# Designing a helical minibinder against an HD domain protein

The target is an HD domain-containing protein from Actinomycetes: MTRDGTNPQTAPAGPTSTDTDAPSDTAWGALRELGFPESALALEAVRYVRSLEAPALFHHSMRTYLYGRHIGERQGLVPGRDYDDELFFLGSVLHDLGLTEEGDRDQRFDVDGADVAAEFLTRHGVAADRVEVVWDAIALHTSEGIASRKRPEIALVSAGTRLDIAGDAGQLPPGYADRVHAVLPRLHAAPVLRAAIVSQALAKPGKAPLYSLPGELTRQWTGAPAPTWEQVTQAPGWNDYEGYEG

The starting design is a 91-residue minibinder: MEDVEELFFEIFDAIQEIFKNFDLSEEQRKELAEMQKEVFKLYIAYEKLEYAAKYNDDEEAKRLKEEIEKFRKDFDFEGIIKRIKEIAKKN

Predicted complex (target, then binder):
């Protein structure tokens, strides 16, 4: 498979094979070598996310695409044939917009992020049905078992983000993670992600609903005990335990 | 000073320890939550500046220096550290 992973190709042919004059945008050259989509929309999404996110989150979002693409390849999925590579990239790069000042709204960060991403895509003229795919990819990315049952553009975003944070390097070819991290270093991604999530949720408890990732991280941060099933089910006053002896 | 990032994580850890170990009033809890949010916003700005400098993005570096200067006019690190110590001392 020799002509693959760099579709679509928007760059004109013609640069020399040995370019020793590195421009001030050398980081873009290194990113291009990793094989990201280069459509005008993809490049604008990258600029947008880079302007809003902490660098650790921006790198994590870019690695999500690369690792999700690898997972798709291991499953025998072919970009363009089996899934829309640009939609998958947009879902990946935009997926943590909820952890920005613009995305710090009233819902769990994955839903707030989906809303911010949908607004971005809509103002760039993306058709509503395609916006909905990206919204689903982002809103569901922390919902293991649900995202995995959806179309590849949704499932691979969830798989890629999970691999990058809680995965095993053995899931990747030998040396691949080292190559990726040379261009997109970790920058303490895990503690930064936790700090971003918890900082919003401590200020806005509604962003940390029970049984969500932000809810669990905030509970751990504050040392609060996990509520029992009995505590949760007794709070409404349905009296389900009246006469019940265990 | 060694590493600005290390300082920010030390402040985050200190706030976390207060949440975990002290019986906070609702007012204290809200204060610490807002404090953590503001410290994290400043952390992001510093990390972005370091990132822009590393990759020679002079336009972004200029923007971030101005943003940090505006933020620092209203931001009181010594006051934050003092307040963290006051809450810990009371509990």
């Amino acid at each position: 498979m020799t002509r693959d992973g760099t579709n679509p190709q928007t760059a004109p042919a013609g640069p020399t094979s040995t370019d020793t004059d590195a421009p001030s945008d050398t980081a873009w050259g290194a990113l291009r070598e990793l094989g990201f989509p280069e459509s005008a929309l993809a490049l604008e999404a990258v600029r947008y996310v880079r302007s809003l996110e902490a660098p650790a989150l921006f790198h994590h979002s870019m690695r999500t695409y690369l690792y999700g693409r690898h997972i798709g390849e291991r499953q025998g999925l072919v970009p363009g044939r089996d899934y829309d590579d640009e939609l998958f990239f947009l879902g990946s790069v935009l997926h943590d917009l909820g952890l920005t000042e613009e995305g710090d709204r009233d819902q769990r960060f994955d839903v707030d992020g989906a809303d911010v991403a949908a607004e971005f895509l809509t103002r760039h003229g993306v058709a509503a049905d395609r916006v909905e795919v990206v919204w689903d990819a982002i809103a569901l990315h922390t919902s293991e078992g649900i995202a995995s049952r959806k179309r590849p553009e949704i499932a691979l975003v969830s798989a890629g983000t999970r691999l990058d944070i809680a995965g095993d390097a053995g899931q990747l070819p030998p040396g691949y993670a080292d190559r990726v991290h040379a261009v997109l270093p970790r920058l303490h991604a895990a503690p930064v992600l936790r700090a971003a999530i918890v900082s919003q949720a401590l200020a806005k408890p509604g962003k940390a609903p029970l049984y969500s990732l932000p809810g669990e991280l905030t509970r751990q941060w504050t040392g609060a005990p996990a509520p029992t099933w009995e505590q949760v089910t007794q709070a409404p006053g349905w009296n389900d335990y009246e006469g019940y002896e265990g | 000073m060694e590493d600005v990032e290390e300082l920010f994580f030390e402040i985050f850890d200190a706030i976390q320890e207060i949440f975990k170990n002290f019986d906070l009033s609702e007012e204290q809890r809200k204060e610490l939550a807002e404090m953590q949010k503001e410290v994290f916003k400043l952390y992001i700005a510093y990390e972005k500046l370091e990132y822009a400098a590393k990759y020679n993005d002079d336009e972004e570096a200029k923007r971030l220096k101005e943003e940090i200067e505006k933020f620092r006019k209203d931001f009181d690190f010594e006051g934050i550290i003092k307040r963290i110590k006051e809450i810990a001392k009371k509990n």

The binder's first two helices lie across the site. On one side is a target helix carrying Val192, Ala195, Ser199 and Leu202, with Trp221 nearby. On the other are the target's Ala54, Pro55 and His59, along with the acidic Glu101 and Asp104.

All structures here are computed, and each change in binding reflects how a prediction model rates that mutant's interface, with nothing measured. Every mutant is built on the running best and compared with it.

## The first helix and the Pro55 patch

The first mutant combines Glu5 to Asp, Phe9 to Tyr and Glu47 to Asp, and is predicted to be harmless. Asp5 gives up a hydrogen bond to the target's His188. Tyr9 grazes that histidine, where Phe9 grazed target Pro191 and Val192, and Asp47 still rests against target Pro55. With no benefit, the starting design remains the running best.

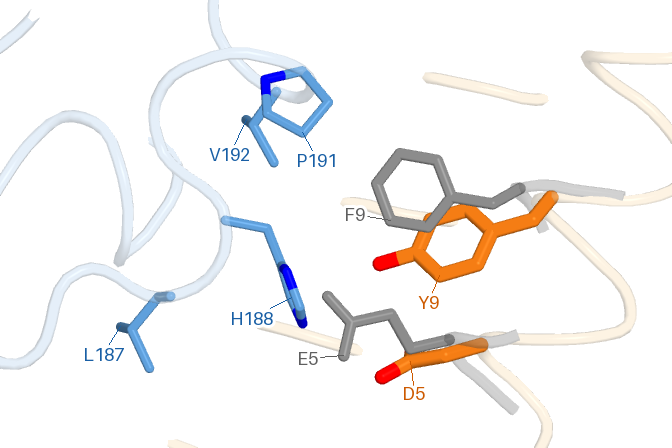
Phe9 to Tyr and Glu5 to Asp near target His188, Pro191 and Val192, with old side chains gray, new ones orange and target residues blue. Each close-up shows one of several predicted models, with close polar atoms joined by dashes; the description keeps to bonds found in a majority of the models.

Lys48 to Phe, on the second helix, leaves predicted binding about the same. The lysine hydrogen-bonds to the backbone of target Ser51 and Leu52 and touches Pro55, while the ring lies against Ser51, Leu52 and Glu53. Trading polar bonds for surface contact seems to come out even, and Lys48 stays.

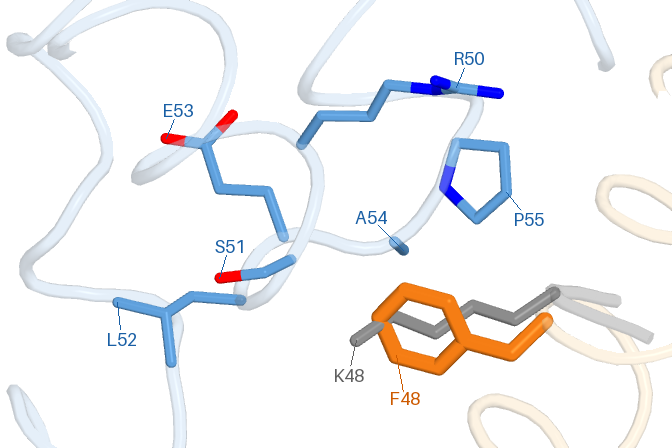
Lys48 to Phe beside the target stretch from Arg50 to Pro55.

Phe9 to Trp brings a predicted gain. Where phenylalanine only skims the target, the larger indole settles onto its Pro191, Val192 and Ala195. Further along the first helix, Ile15 and Phe19 pick up target Trp221, and Gln16 bonds to its backbone. Extra reach over a nonpolar surface is the likely explanation, since the smaller tyrosine made no such contact. This becomes the running best.

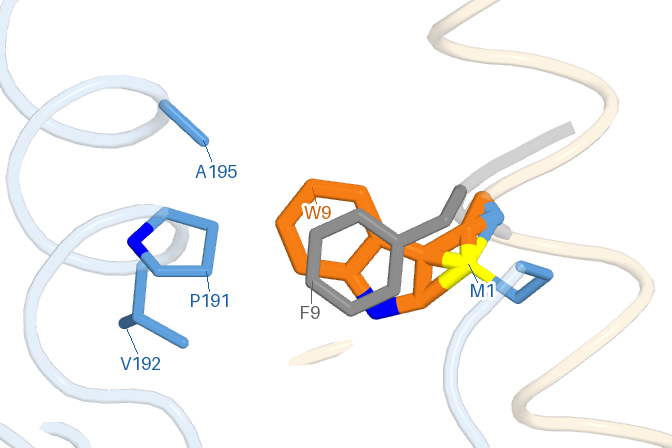
Phe9 to Trp with target Pro191, Val192 and Ala195.

## Around Ala195, Ser199 and Trp221

Together, Gln16 to Val, Gln36 to Arg and Glu50 to Gly cause a large predicted loss. The model can no longer place the binder reliably, so there are no new contacts to read. Gln16 had bonded to the backbone of target Trp221, which valine's side chain cannot do, and Gln36 to target Ser199, where arginine may be too bulky. Glu50 had no steady contact, though glycine could weaken its helix. All three are dropped.

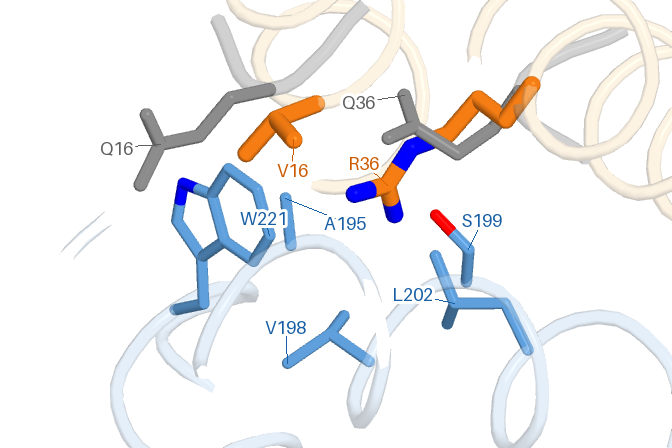
Gln36 to Arg and Gln16 to Val near target Ser199, Leu202 and Trp221.

Glu5 to Asp, Glu10 to Leu and Ile15 to Trp are predicted to impair binding. Position 5 only brushes target His188 either way, and position 10 stays clear of the target. Trp15 loses isoleucine's contact with target Trp221, and Gln16's backbone bond goes too. The big ring may fit poorly here, although it is never tested alone. The running best stands.

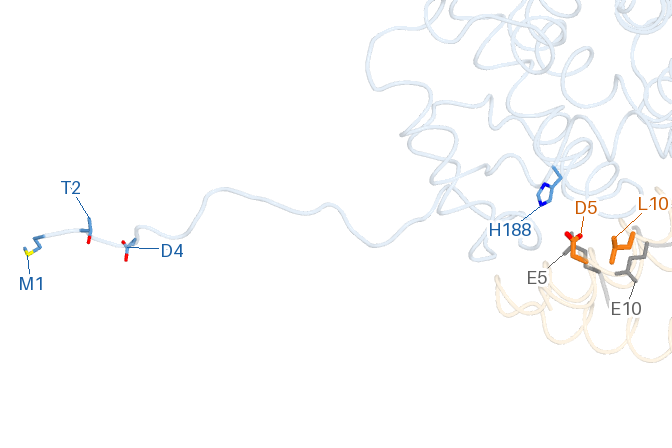
Glu5 to Asp and Glu10 to Leu near target Met1, Thr2, Asp4 and His188.

Phe40 to Trp with Ile44 to Val is predicted to improve binding. Trp40 keeps the target's Ala195, Ala196 and Ser199 and adds Val192, while Val44 still meets target Ala54. The binder's Phe8 and Phe12 also close onto Ala195, with Phe12 reaching Val198. Small alanines plausibly leave room for a broad ring, but the two mutations share the credit, and both carry forward.

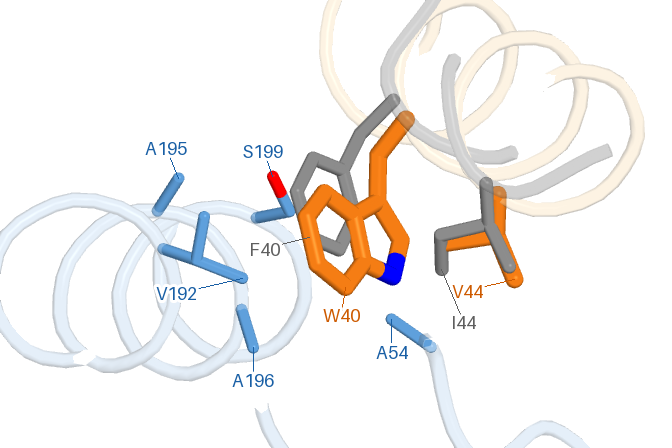
Phe40 to Trp and Ile44 to Val against target Ala54, Val192, Ala195, Ala196 and Ser199.

Arg29 to Leu, Trp40 to Phe and Lys48 to Trp give a predicted loss. Leu29 cannot keep arginine's hydrogen bond to the backbone of target Leu202, and Phe40 falls short of Val192. Trp48 finds target Arg50 and Pro55 and bonds to the backbone of Glu53, but the binder shifts, and its Phe8 and Phe12 lose their new contacts. This fits a role for Trp40 without proving one, and the mutant is set aside.

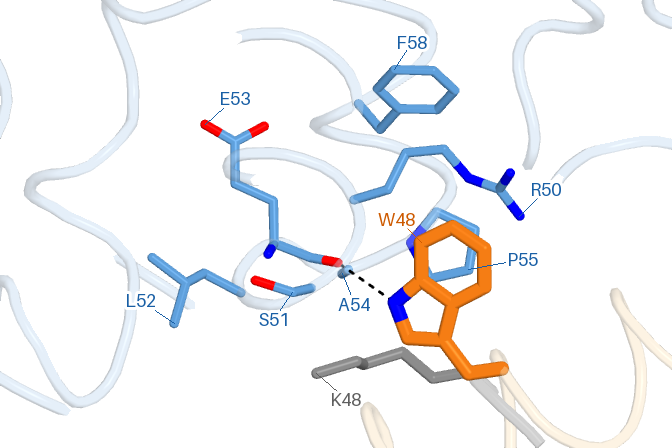
Lys48 to Trp among target Arg50, Glu53 and Pro55.

## The rim by Leu202, Ala203 and Thr222

Lys20 to Arg plus Lys37 to Leu is predicted to be neutral. Lys20 touches target Gly223, whereas arginine bonds to the backbone of Gln220 and Trp221 and meets Thr222. Leu37 lies against target Ser199 and Ala203, giving up a salt bridge to Asp104 but also ending an unfavorable approach to Lys204. These effects may cancel, and neither mutation is adopted here.

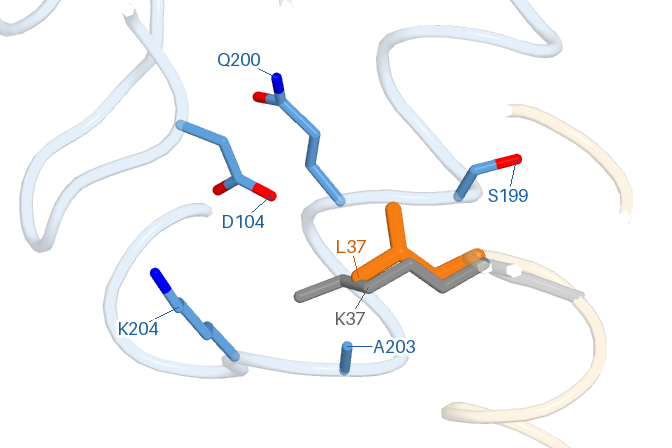
Lys37 to Leu near target Asp104, Ser199, Ala203 and Lys204.

Phe19 to Met makes no real difference to predicted binding. The ring spans the target's Leu202, Trp221 and Thr222, and methionine keeps only Leu202. A flexible nonpolar side chain apparently suffices, but Phe19 is retained.

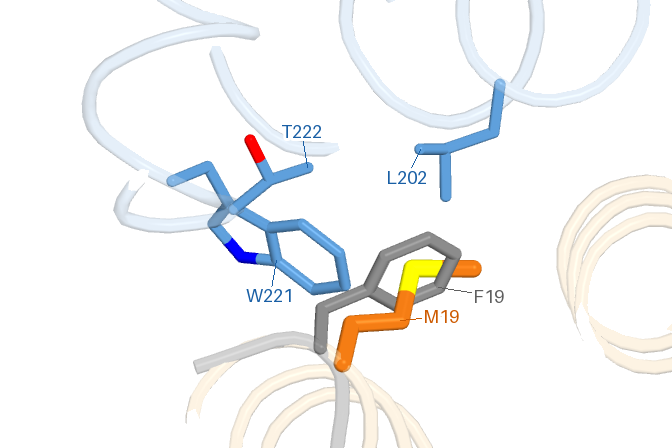
Phe19 to Met beside target Leu202, Trp221 and Thr222.

Phe19 to Trp, Val44 to Ala and Tyr55 to Met are also predicted to be harmless. Trp19 covers the same residues as phenylalanine, and Met55 takes over tyrosine's contact with target Ala27. Ala44 hardly reaches target Ala54, but the binder's Trp40 now does, perhaps compensating. The running best is unchanged.

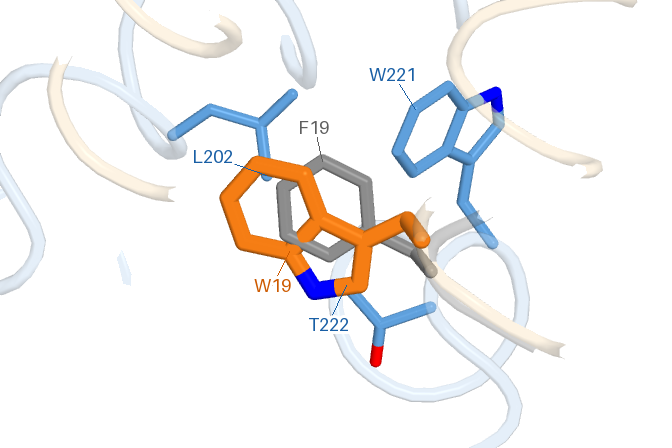
Phe19 to Trp beside target Leu202, Trp221 and Thr222.

Lys20 to Tyr, Arg29 to Phe and Trp40 to Ile are predicted to be very harmful. No dependable bound arrangement emerges. The mutations replace the lysine beside target Gly223, the arginine bonded to Leu202's backbone and the ring over Ala195 and Ala196. Losing that ring is a reasonable suspect, but the causes cannot be separated, and none of the three is kept.

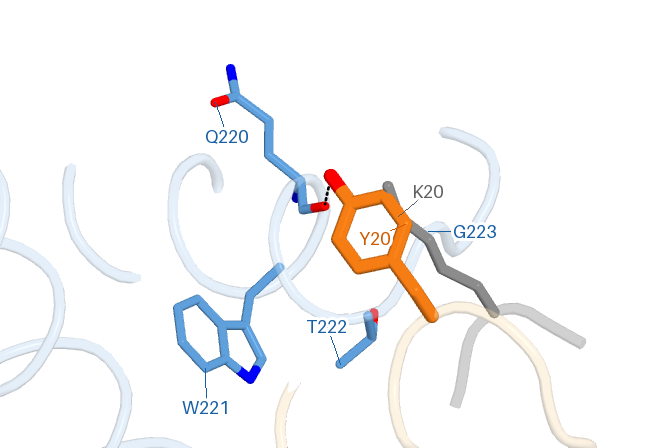
Lys20 to Tyr by target Gln220, Trp221, Thr222 and Gly223.

Ala33 to Gly, Gln36 to Asn and Lys37 to Leu yield a predicted gain. Gly33 only skims target Leu202 and Ala203, where alanine sat against them. Asn36 keeps the hydrogen bond to target Ser199 with a shorter side chain, and Leu37 again exchanges lysine's charge interactions for nonpolar contact at Ser199 and Ala203. Elsewhere, the binder's Asp57 gains a salt bridge to target Arg50, while its Arg29 loses the backbone bond and Trp40 leaves Val192.

Leu37 brought no gain in its earlier pairing, so the smaller neighbors may help this helix settle, though no single mutation can be credited. The trio becomes the running best.

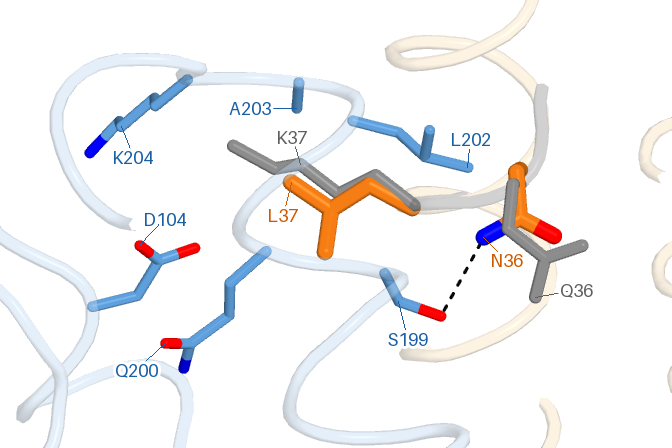
Lys37 to Leu and Gln36 to Asn near target Asp104, Ser199, Leu202 and Ala203.

Lys20 to Arg, now alone, leaves predicted binding essentially unchanged. Arginine again swaps contact with target Gly223 for Thr222 and backbone bonds to Gln220 and Trp221. At an edge like this, such bonds may do little more than replace bonds to water. Lys20 stays.

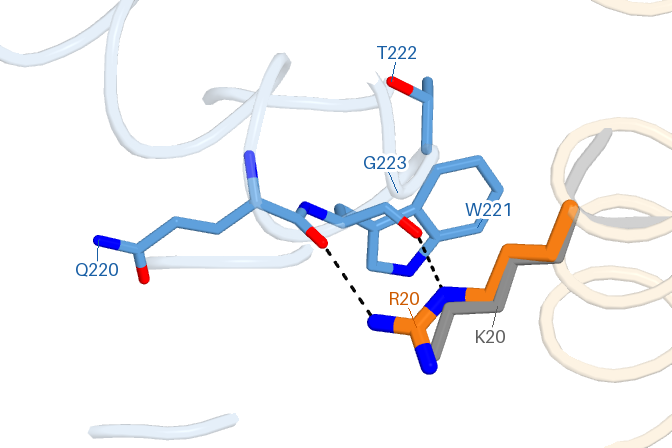
Lys20 to Arg by target Gln220, Trp221, Thr222 and Gly223.

## The flanks at Pro55 and Trp221

Glu5 to Ser with Glu47 to Thr is predicted to be harmful. Position 5 has no lasting target contact before or after, and Thr47 still touches target Pro55, so the local contacts do not explain the result. Farther off, the binder's Phe8 and Phe12 lose target Ala195, and Trp9 loses Val192. The pair is discarded.

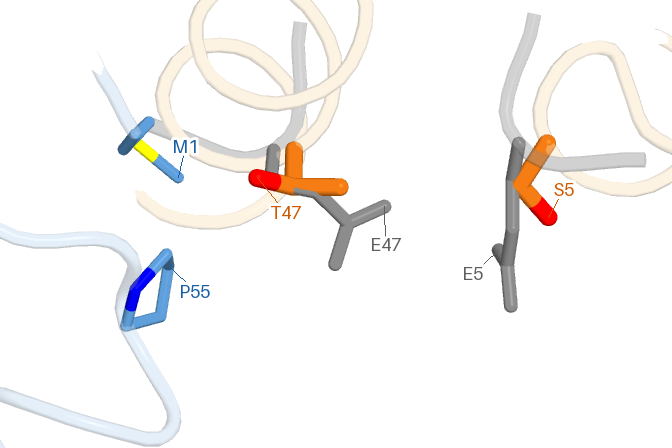
Glu47 to Thr and Glu5 to Ser with target Pro55 and Met1.

Gln16 to Arg is predicted to impair binding. Arginine preserves both the contact with target Trp221 and the bond to its backbone, but brings a positive charge close to target Arg194. The binder shifts, with Phe8 losing target Ala195 and Trp9 losing Val192 and Ala195. Repulsion probably pushes the first helix out of place, so Gln16 remains.

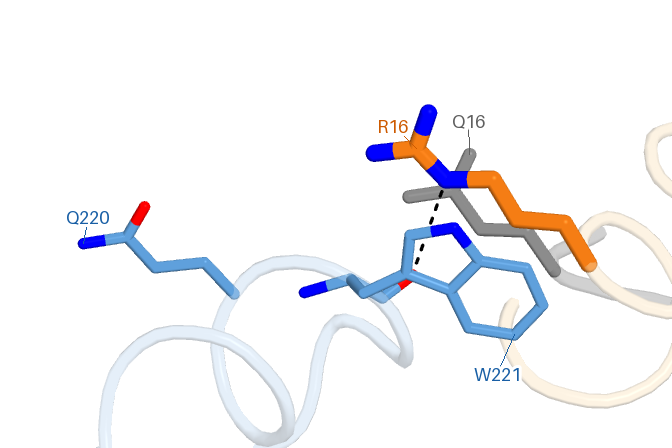
Gln16 to Arg beside target Gln220 and Trp221.

Combining Gln16 to Arg with Lys41 to Arg and Tyr55 to Leu also gives a predicted loss. Arg41 keeps the salt bridge to target Glu101 and adds one to Asp104, and Leu55 moves from target Ala27 to Arg50. But Arg16 again sits near target Arg194, and the same first-helix contacts disappear. The added bridge evidently cannot make up for this, and the mutant is not kept.

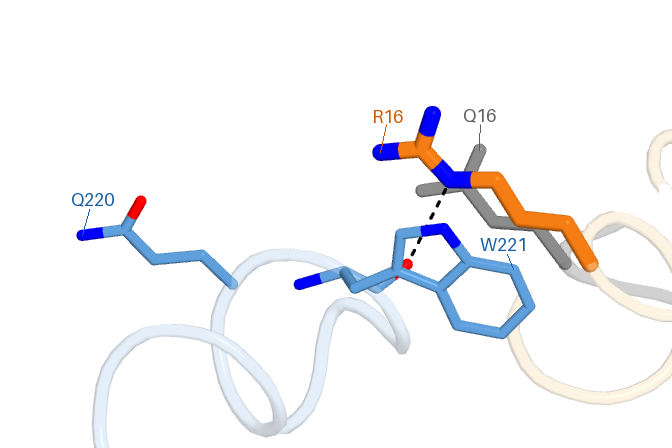
Gln16 to Arg in this triple mutant, with target Gln220 and Trp221.

Gln16 to Arg, Glu47 to Thr and Tyr55 to Leu are likewise predicted to weaken binding. Thr47 now only grazes target Ala54 and Pro55, and Leu55 leaves Ala27 to brush Arg50. Arg16 still faces target Arg194, and the binder's Phe8, Trp9 and Phe12 each lose contact area. Since Arg16 is unfavorable alone, the other two are hard to judge. The running best holds.

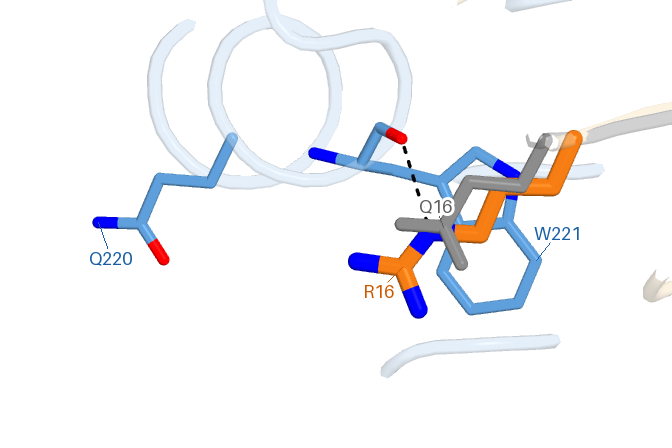
Gln16 to Arg, from the mutant with Thr47 and Leu55, next to target Gln220 and Trp221.

## What this target wants

The best design carries Phe9 to Trp, Ala33 to Gly, Gln36 to Asn, Lys37 to Leu, Phe40 to Trp and Ile44 to Val. Its interface is confidently modelled, with a large predicted gain over the start.

Its sequence is: MEDVEELFWEIFDAIQEIFKNFDLSEEQRKELGEMNLEVWKLYVAYEKLEYAAKYNDDEEAKRLKEEIEKFRKDFDFEGIIKRIKEIAKKN

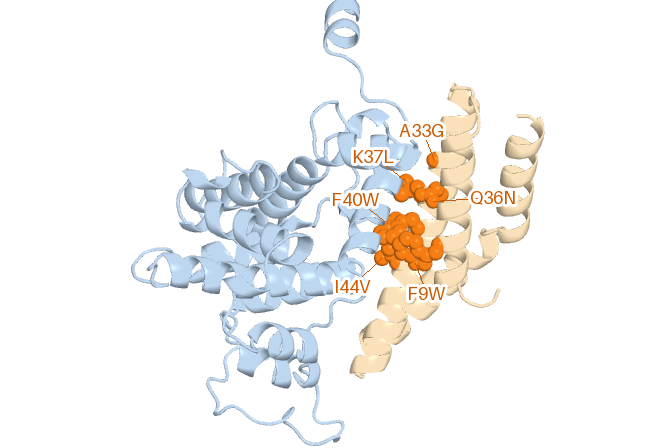
The final complex, with the target pale blue, the binder pale orange and side chains that differ from the start as orange spheres.

The predictions favor broad aromatic cover of the target helix from Pro191 to Ser199. The binder's Trp9 has the clearest support, joined by Trp40, Phe8 and Phe12. Around target Trp221, they favor Ile15, a neutral hydrogen-bonding Gln16 and a nonpolar residue at 19, where several sizes are tolerated. Near target Ser199 and Ala203, the preferred combination is a tiny Gly33, a short polar Asn36 and a nonpolar Leu37.

Across the rest of the site, the binder's Lys41 and Asp57 pair with target Glu101 and Arg50, Val44 meets Ala54, and Glu47 and Tyr51 rest against Pro55, with Tyr51 also bonding to His59.

The predictions argue most directly against arginine at binder position 16, close to target Arg194. Less certainly, because these came in combinations, they discourage shrinking Trp40, enlarging position 15 or 36, and putting threonine at 47. Extra hydrogen bonds from position 20 bring no predicted benefit, and the unfavorable mutants repeatedly loosen the first helix's hold around target Ala195.